Engineer: The target is an ABM domain-containing protein from Campylobacter: MVGFYVNVKLKAGCEAKFEEILKEIVPASRKDKGCISYECGVVAGTQREYCFMESWENLESQKEHMKSAHMVKNAAALEACKESQEVKIINFVSVKE

The starting binder is an antibody Fv: VH: QVQLQESGPGLVKPSETLSLTCTVSGFSINGYALHWVRQAPGKGLEWLGVILGPVYIEYNTPFTSRLTISVDTSKNQFSLKLSSVTAADTAVYYCARGNMGYFDHWGQGTLVTVSS VL: EIVLTQSPDFQSVTPKEKVTITCRASQSVGNSLHWYQQKPDQSPKLLIKHASVLQSGIPSRFSGSGSGTDFTLTINSLEAEDAATYYCQQGLEPPYTFGQGTKLEIK

The two are predicted to dock like this:
């Protein structure tokens, strides 16, 4: 299980467009093969910082997700909104209930 | 201002390892995919590989056994090592920044000649 | 691997004319097709990303169109400084690949 935690700072005025794109890509990404969880939200206390919080069965599942129709279709619009980003790839600690 | 600059030896002997470093500035090295691309004299562009962080790595198929790409976040650098070189590896080597699939900024390139 | 075939390989052109360069992919790449300009002894420069999105700082005489397998780069009013080699590149999946290039020179 691997996580992708992506912090995105938006250009001013892009918030509404970005969130409109999220309404398409978040539900579609949850259905991608090997997706365990897929969320995106605004970082508390900010107006233009968002975080994608993704969990995948393996790195290959995330690679295939990036080639999906919903990601490819929206790539240009997402890139246009981004001022900067940081990516953390997470190897989860195994914890039993 | 986004900048990338290749550095390393311009001459490498056959069978040895070609080693290059790209120093970046003006952006967070962890926020972008980092690529190596080469161009043999008078030829087209050939993509070699990509790294995003130390974990997400892809190599072009012919190079999977010889190529290593790595990143040093503390130095704002990423590197290429190509083992067992031949004259066919003579090329201008470019480092480039992109978002997995395209290259929005390029280094100036460095010529590496493989010769006895 | 996705093969990109450009046409023409070479074109001699007159300033202020419209120039069209095509790129055909061996399979669909959606809109993940990008265009670069490379002048002699220089690194490539991104012109168009995602088939049709003009890169910041690129003159508006450059435009791109197409989706799937057939793509076009257009220079609407050629300038002398546009003499260069142009490459298309697919960014859908590794290995990322380039077309063979189209060289433009001024008559």
């Amino acid at each position: 299980m691997v996580g992708f935690y992506v912090n995105v700072k938006l250009k001013a005025g892009c918030e509404a467009k970005f969130e409109e794109i999220l309404k398409e890509i978040v539900p579609a990404s949850r259905k991608d093969k090997g997706c365990i969880s897929y969320e995106c939200g605004v970082v508390a206390g900010t107006q233009r910082e968002y975080c994608f919080m993704e969990s995948w069965e393996n790195l290959e599942s995330q690679k295939e997700h990036m080639k999906s129709a919903h990601m490819v279709k929206n790539a240009a619009a997402l890139e246009a909104c981004k001022e900067s980003q940081e990516v953390k790839i997470i190897n989860f600690v195994s914890v039993k209930e | 201002q986004v900048q990338l600059q290749e550095s390393g030896p311009g001459l490498v002997k056959p069978s040895e390892t070609l080693s290059l470093t790209c120093t970046v500035s003006g952006f967070s090295i962890n926020g972008y995919a980092l690529h190596w691309v080469r161009q043999a004299p008078g030829k087209g562009l050939e993509w070699l590989g990509v790294i995003l962080g130390p974990v997400y790595i892809e190599y072009n198929t012919p190079f999977t056994s010889r190529l290593t790409i790595s990143v040093d976040t503390s130095k704002n650098q990423f590197s290429l090592k190509l083992s067992s070189v031949t004259a066919a590896d003579t090329a201008v080597y470019y480092c480039a920044r992109g978002n997995m699939g395209y290259f929005d900024h390029w280094g100036q390139g460095t010529l590496v000649t493989v010769s006895s | 691997e996705i093969v990109l075939t450009q046409s023409p390989d070479f074109q001699s052109v007159t300033p202020k004319e419209k120039v069209t360069i095509t790129c055909r992919a061996s399979q669909s790449v959606g809109n993940s097709l990008h265009w670069y300009q490379q002048k002699p002894d220089q690194s490539p420069k991104l012109l168009i990303k995602h088939a049709s999105v003009l890169q910041s700082g690129i003159p508006s005489r450059f435009s791109g169109s197409g989706s799937g397998t057939d793509f076009t780069l257009t220079i609407n009013s050629l300038e002398a400084e546009d003499a260069a080699t142009y490459y298309c590149q697919q960014g859908l999946e590794p290995p990322y690949t380039f077309g063979q290039g189209t060289k433009l020179e001024i008559k």

Where is the site?

Analyst: It spans a helical surface of the target, including K63, M66, K67, V72, A75, A76, E79 and A80, and strand residues including Q85, E86, V87 and I89. All structures and binding effects here are computed, not measured. Numbering is sequential along each chain; binder residues carry VH or VL, and the rest are the target's.

Engineer: The start has no reliable pose, so its contacts are unknown. Which direction does binding move with VH S28Y and N30Y in CDR-H1, plus VH E58K in CDR-H2?

Analyst: Downward, in the prediction. The mutant adds two aromatic rings and reverses a charge, but its placement is too uncertain to show why it suffers.

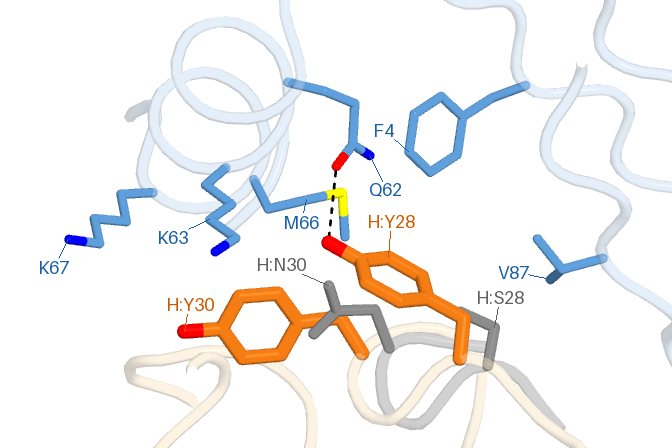
VH S28Y and N30Y near target Q62, K63, M66 and K67, with the old binder overlaid on the new pose, old side chains gray, new ones orange and target residues blue. Each close-up shows one of several predicted models, with close polar atoms joined by dashes; only those that persist from model to model count as bonds in the text.

Engineer: Characterise the effect of VH F103L, in CDR-H3.

Analyst: Unfavourable: predicted binding suffers. Leucine keeps the position hydrophobic without the ring, and no dependable pose explains the drop.

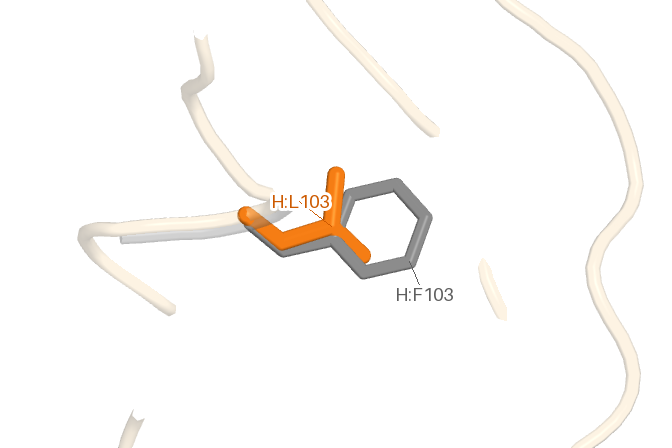
VH F103L, overlaid on the new pose, with no target residue close enough to draw.

Engineer: Do VH L52M and V55E in CDR-H2, with VL E93D in CDR-L3, help or hurt?

Analyst: They are predicted to hurt. One substitution puts a charge in place of a hydrophobic group, but with the pose unresolved, none can be singled out.

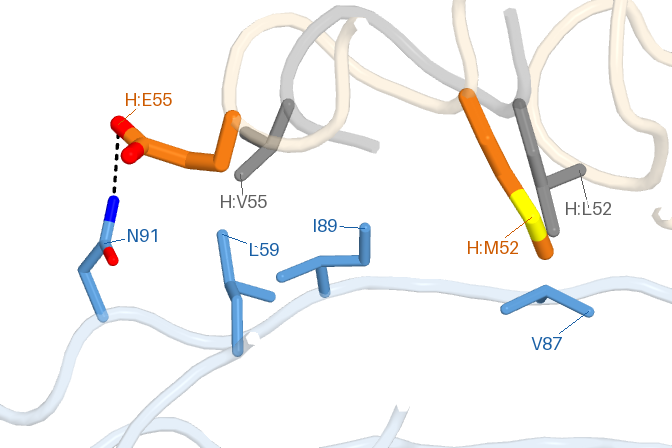
VH L52M and V55E with target L59, V87, I89 and N91.

Engineer: Describe how the mutant with VH S28R, VH Y32F and VL E93Y binds compared with the running best.

Analyst: It is expected to bind more weakly than the start. The loops become more positive, though what they face is unclear.

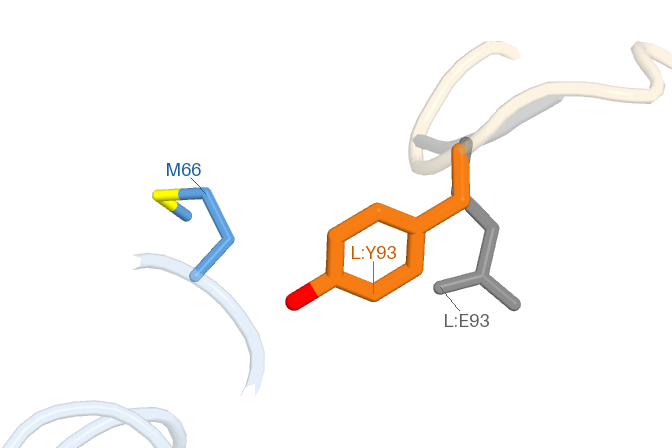
VL E93Y, overlaid on the new pose, with target M66.

Engineer: Which direction does binding move with VL S32A, in CDR-L1?

Analyst: Downward, as computed. Only a hydroxyl is removed, and there is no trustworthy pose to reveal its role.

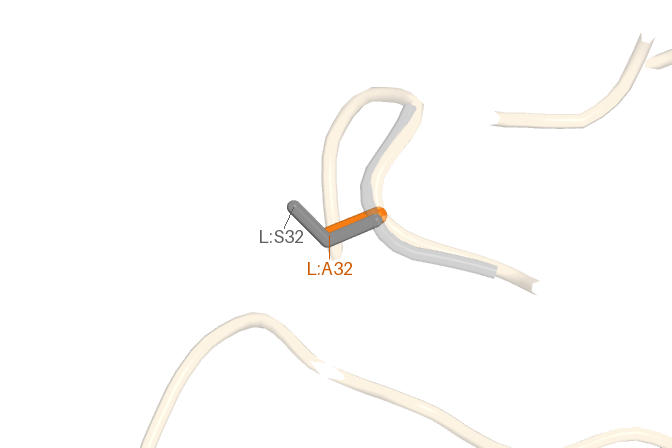
VL S32A, overlaid on the new pose, with no target residue within drawing range.

Engineer: Characterise the effect of VH G31K with VL S32T.

Analyst: Unfavourable: modelled binding weakens. Both residues grow, but the placement remains uncertain and the cause unknown.

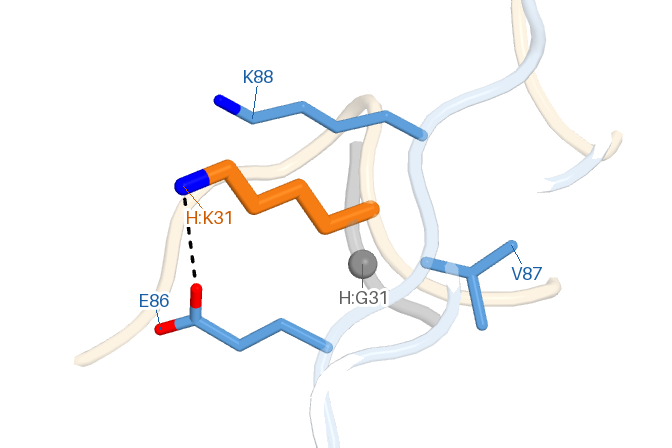
VH G31K, overlaid on the new pose, with target E86, V87 and K88.

Engineer: Does VL N31T, in CDR-L1, help or hurt?

Analyst: It helps greatly in the prediction, and this mutant becomes the running best. A well-defined pose appears, with VL T31 resting against target A76. A compact side chain with a methyl group probably suits that small hydrophobic residue better than a polar amide does.

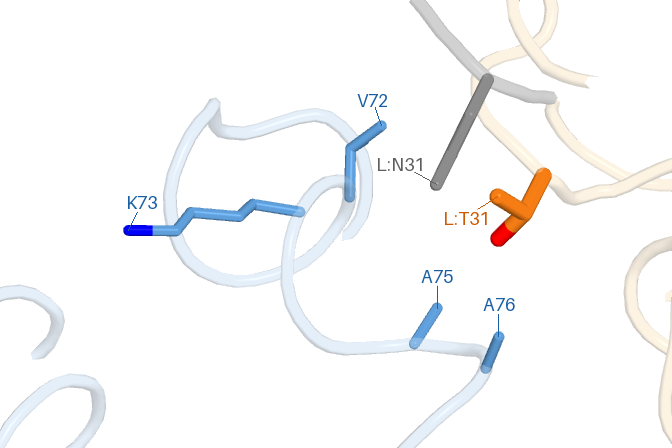
VL N31T with target V72, K73, A75 and A76.

Engineer: In that pose VH E58 forms a salt bridge with target K63, VL G30 grazes V72, and VL T31 meets A76. How does a mutant with VH E58S, VL G30Y and VL T31L compare?

Analyst: It is predicted to bind far more weakly, and the pose becomes unreliable again. Removing the acid or crowding the helix with larger side chains could each be responsible.

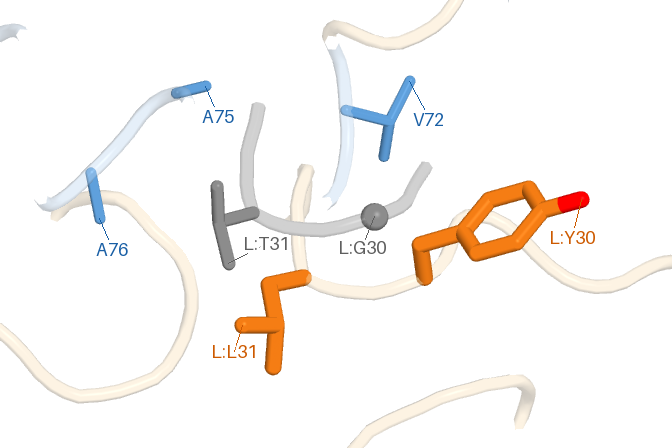
VL T31L and G30Y with target V72, A75 and A76.

Engineer: VH Y102, in CDR-H3, lies against target E79 and hydrogen-bonds to it. Which direction does binding move with VH Y102K?

Analyst: Sharply downward, as modelled. Lysine still contacts E79 and even forms a salt bridge. The likely lesson is that a flexible, charged chain cannot replace tyrosine's rigid ring and hydroxyl here.

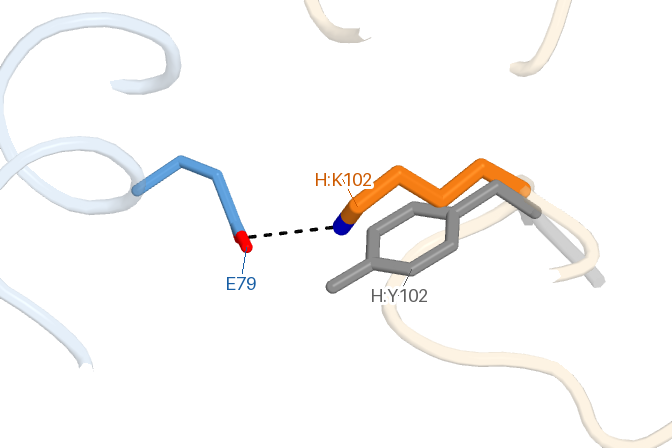
VH Y102K with target E79.

Engineer: VH G31 shares a backbone hydrogen bond with target V87, VH G101 has no stable contact, and VL V53 in CDR-L2 touches E79 and A80. Characterise the effect of VH G31S, VH G101R and VL V53I.

Analyst: Favourable: predicted binding improves, and all three carry forward. VH S31 keeps the backbone bond, adds a hydrogen bond to the V87 backbone and packs against E86. VH R101 reaches M66, lying against it and bonding to its backbone. VL I53 extends its packing to A76.

Meanwhile, VH S28 loses its hydrogen bond to E86, and VH Y32 loses its packing and hydrogen bond with Q85. The gains apparently outweigh that, though no substitution can take sole credit.

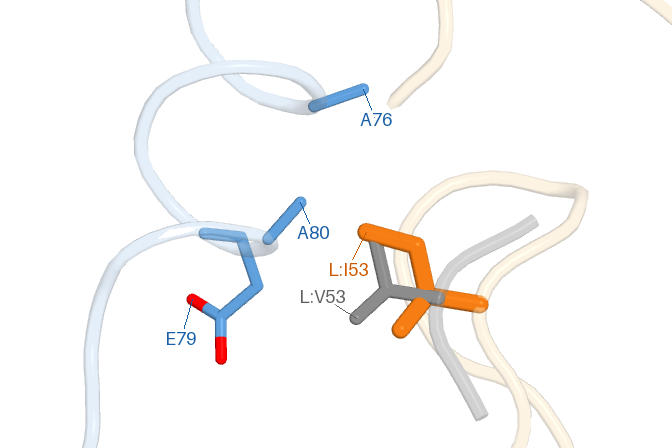
VL V53I with target A76, E79 and A80.

Engineer: VH S31 now holds target E86 and V87, while VH Y102 holds E79. Do VH S31I and Y102E help or hurt?

Analyst: They hurt badly, by prediction. VH I31 packs against E86 and V87 and keeps the backbone pairing, but lacks serine's extra hydrogen bond. VH E102 places an acid beside E79, and VH R101 loses its M66 packing. Charge repulsion is a plausible contributor, although it is not isolated.

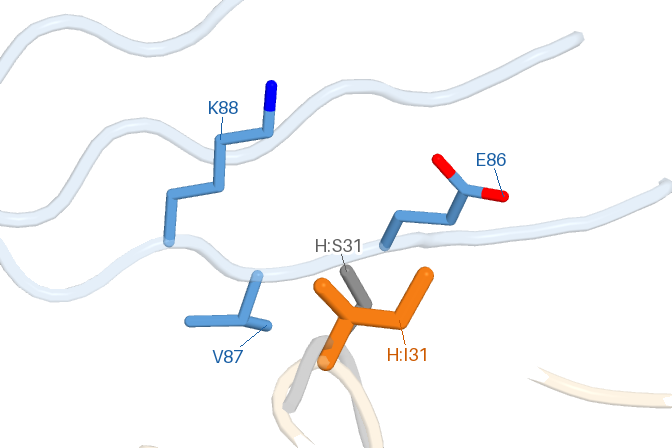
VH S31I with target E86, V87 and K88.

Engineer: VL S32 makes no lasting contact, and VL E93 packs and forms a salt bridge with target K67. Describe how the mutant with VL S32L and E93D compares.

Analyst: It is expected to bind more tightly and becomes the running best. VL L32 settles against V72, while the shorter VL D93 preserves both interactions with K67. The new hydrophobic contact seems the likelier reason, but the two substitutions come together.

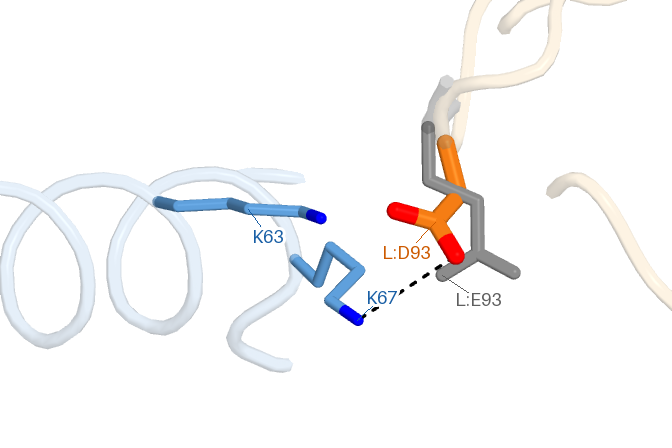
VL E93D with target K63 and K67.

Engineer: VH G53 only brushes target I89, and VL L32 sits against V72. Which direction does binding move with VH G53M and VL L32Q?

Analyst: Steeply downward, as computed. VH M53 still only brushes I89, although VH P54 now packs there, and VL Q32 merely skims V72 and A75. Packing also disappears between VH R101 and M66, and between VL L92 and K67. Polar glutamine may suit V72 poorly, or replacing glycine may shift CDR-H2.

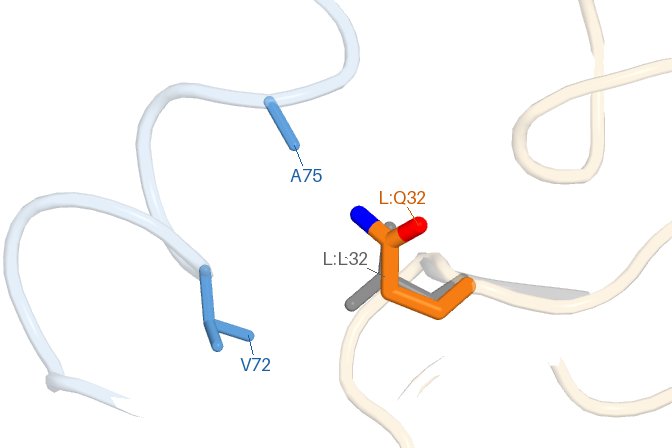
VL L32Q with target V72 and A75.

Engineer: VH R101 engages target M66, and VL I53 covers A76, E79 and A80. Characterise the effect of VH R101F with VL I53F.

Analyst: Strongly unfavourable for predicted binding. VH F101 contacts A75 instead of M66, and its ring cannot supply arginine's hydrogen bond. VL F53 keeps the alanines but loses E79. VL K49 also loses its packing and salt bridge with E79, and VL L92 leaves K67. The rings may fit poorly enough to disturb other contacts.

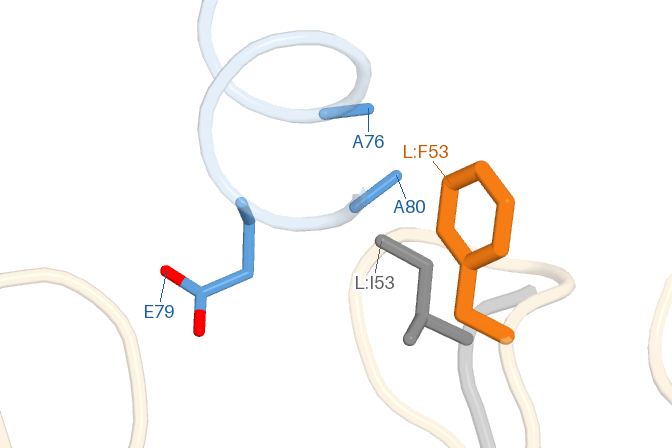
VL I53F with target A76, E79 and A80.

Engineer: In the running best, VL T31 only lightly touches target V72 and A76. Does VL T31S help or hurt?

Analyst: Neither: predicted binding is about level, so threonine stays. Serine makes the same light contacts, suggesting that in this background compactness matters more than the methyl group.

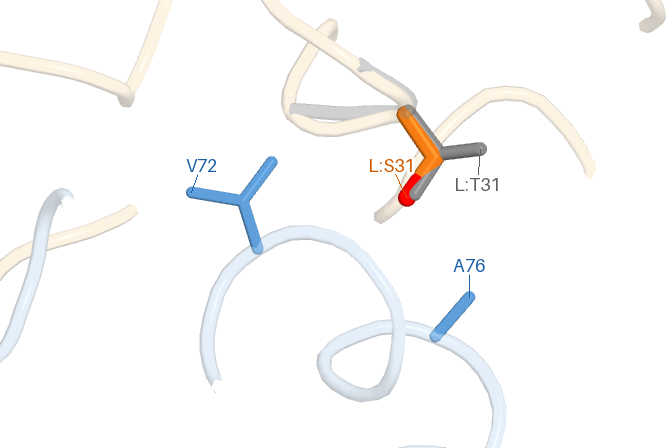
VL T31S with target V72 and A76.

Engineer: VH L52 packs against target I89, and VL L92 against K67. Describe how the mutant with VH L52I and VL L92E binds.

Analyst: Far more weakly than the running best, in the prediction, and without a dependable pose. An acid near lysine sounds attractive, but VL L92 may serve by covering that lysine's hydrocarbon stem. Isoleucine's different branching could also disturb the fit at I89.

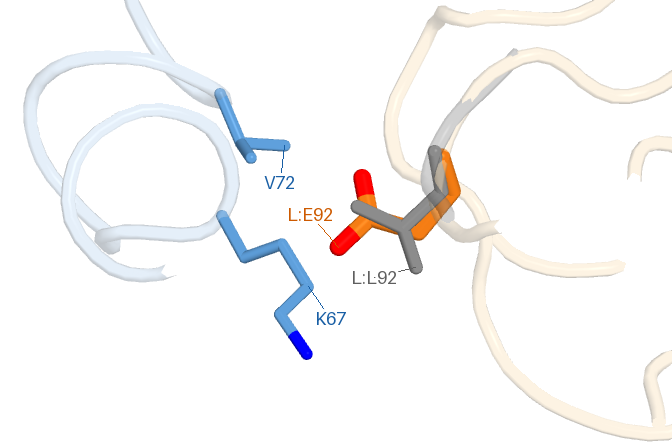
VL L92E, overlaid on the earlier design's pose, with target K67 and V72.

Engineer: VH L52 meets target I89, VL T31 grazes V72 and A76, and VL D93 pairs with K67. Which direction does binding move with VH L52M, VL T31P and VL D93E?

Analyst: Nowhere; predicted binding stays about flat, and the running best stands. VH M52 reaches V87 as well as I89, VL P31 packs against V72 and A76, and VL E93 keeps the K67 interactions. VL H50 gains a hydrogen bond to E79. The contacts do not explain why these additions bring no gain.

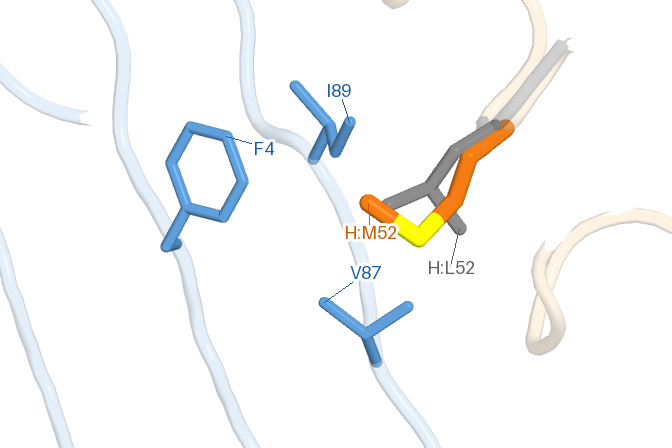
VH L52M with target F4, V87 and I89.

Engineer: Which design is best overall?

Analyst: The one carrying VH G31S and G101R with VL N31T, S32L, V53I and E93D. It has a confidently modelled interface and is predicted to bind far better than the start: VH: QVQLQESGPGLVKPSETLSLTCTVSGFSINSYALHWVRQAPGKGLEWLGVILGPVYIEYNTPFTSRLTISVDTSKNQFSLKLSSVTAADTAVYYCARGNMRYFDHWGQGTLVTVSS VL: EIVLTQSPDFQSVTPKEKVTITCRASQSVGTLLHWYQQKPDQSPKLLIKHASILQSGIPSRFSGSGSGTDFTLTINSLEAEDAATYYCQQGLDPPYTFGQGTKLEIK

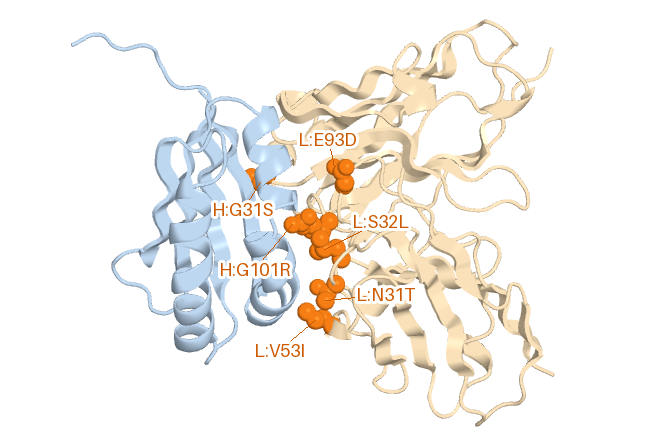
The whole final complex, with the target pale blue, the binder pale orange and side chains that differ from the start as orange spheres.

Engineer: What does this target want from a binder?

Analyst: Around target E79 and the neighbouring alanines, the predictions favour tyrosine at VH 102, supported by the VL K49 salt bridge and packing from VL H50 and I53. They favour a compact residue at VL 31, with threonine and serine about equal, and leucine at VL 32 against V72. Target K63 and K67 pair with acids at VH 58 and VL 93, while VL L92 packs against K67 and VH R101 bonds to the M66 backbone. On the strand, VH S31 hydrogen-bonds to V87, VH Y32 meets E86, and hydrophobic VH L52 and V55 cover I89.

The predictions argue against a charge at VH 102, even a complementary one. With less certainty, because those substitutions come in groups, they also disfavour bulk at VL 30 and 31, phenylalanine at VH 101 and VL 53, removing the VH 58 acid, and polar replacements for the leucines at VL 32 and 92.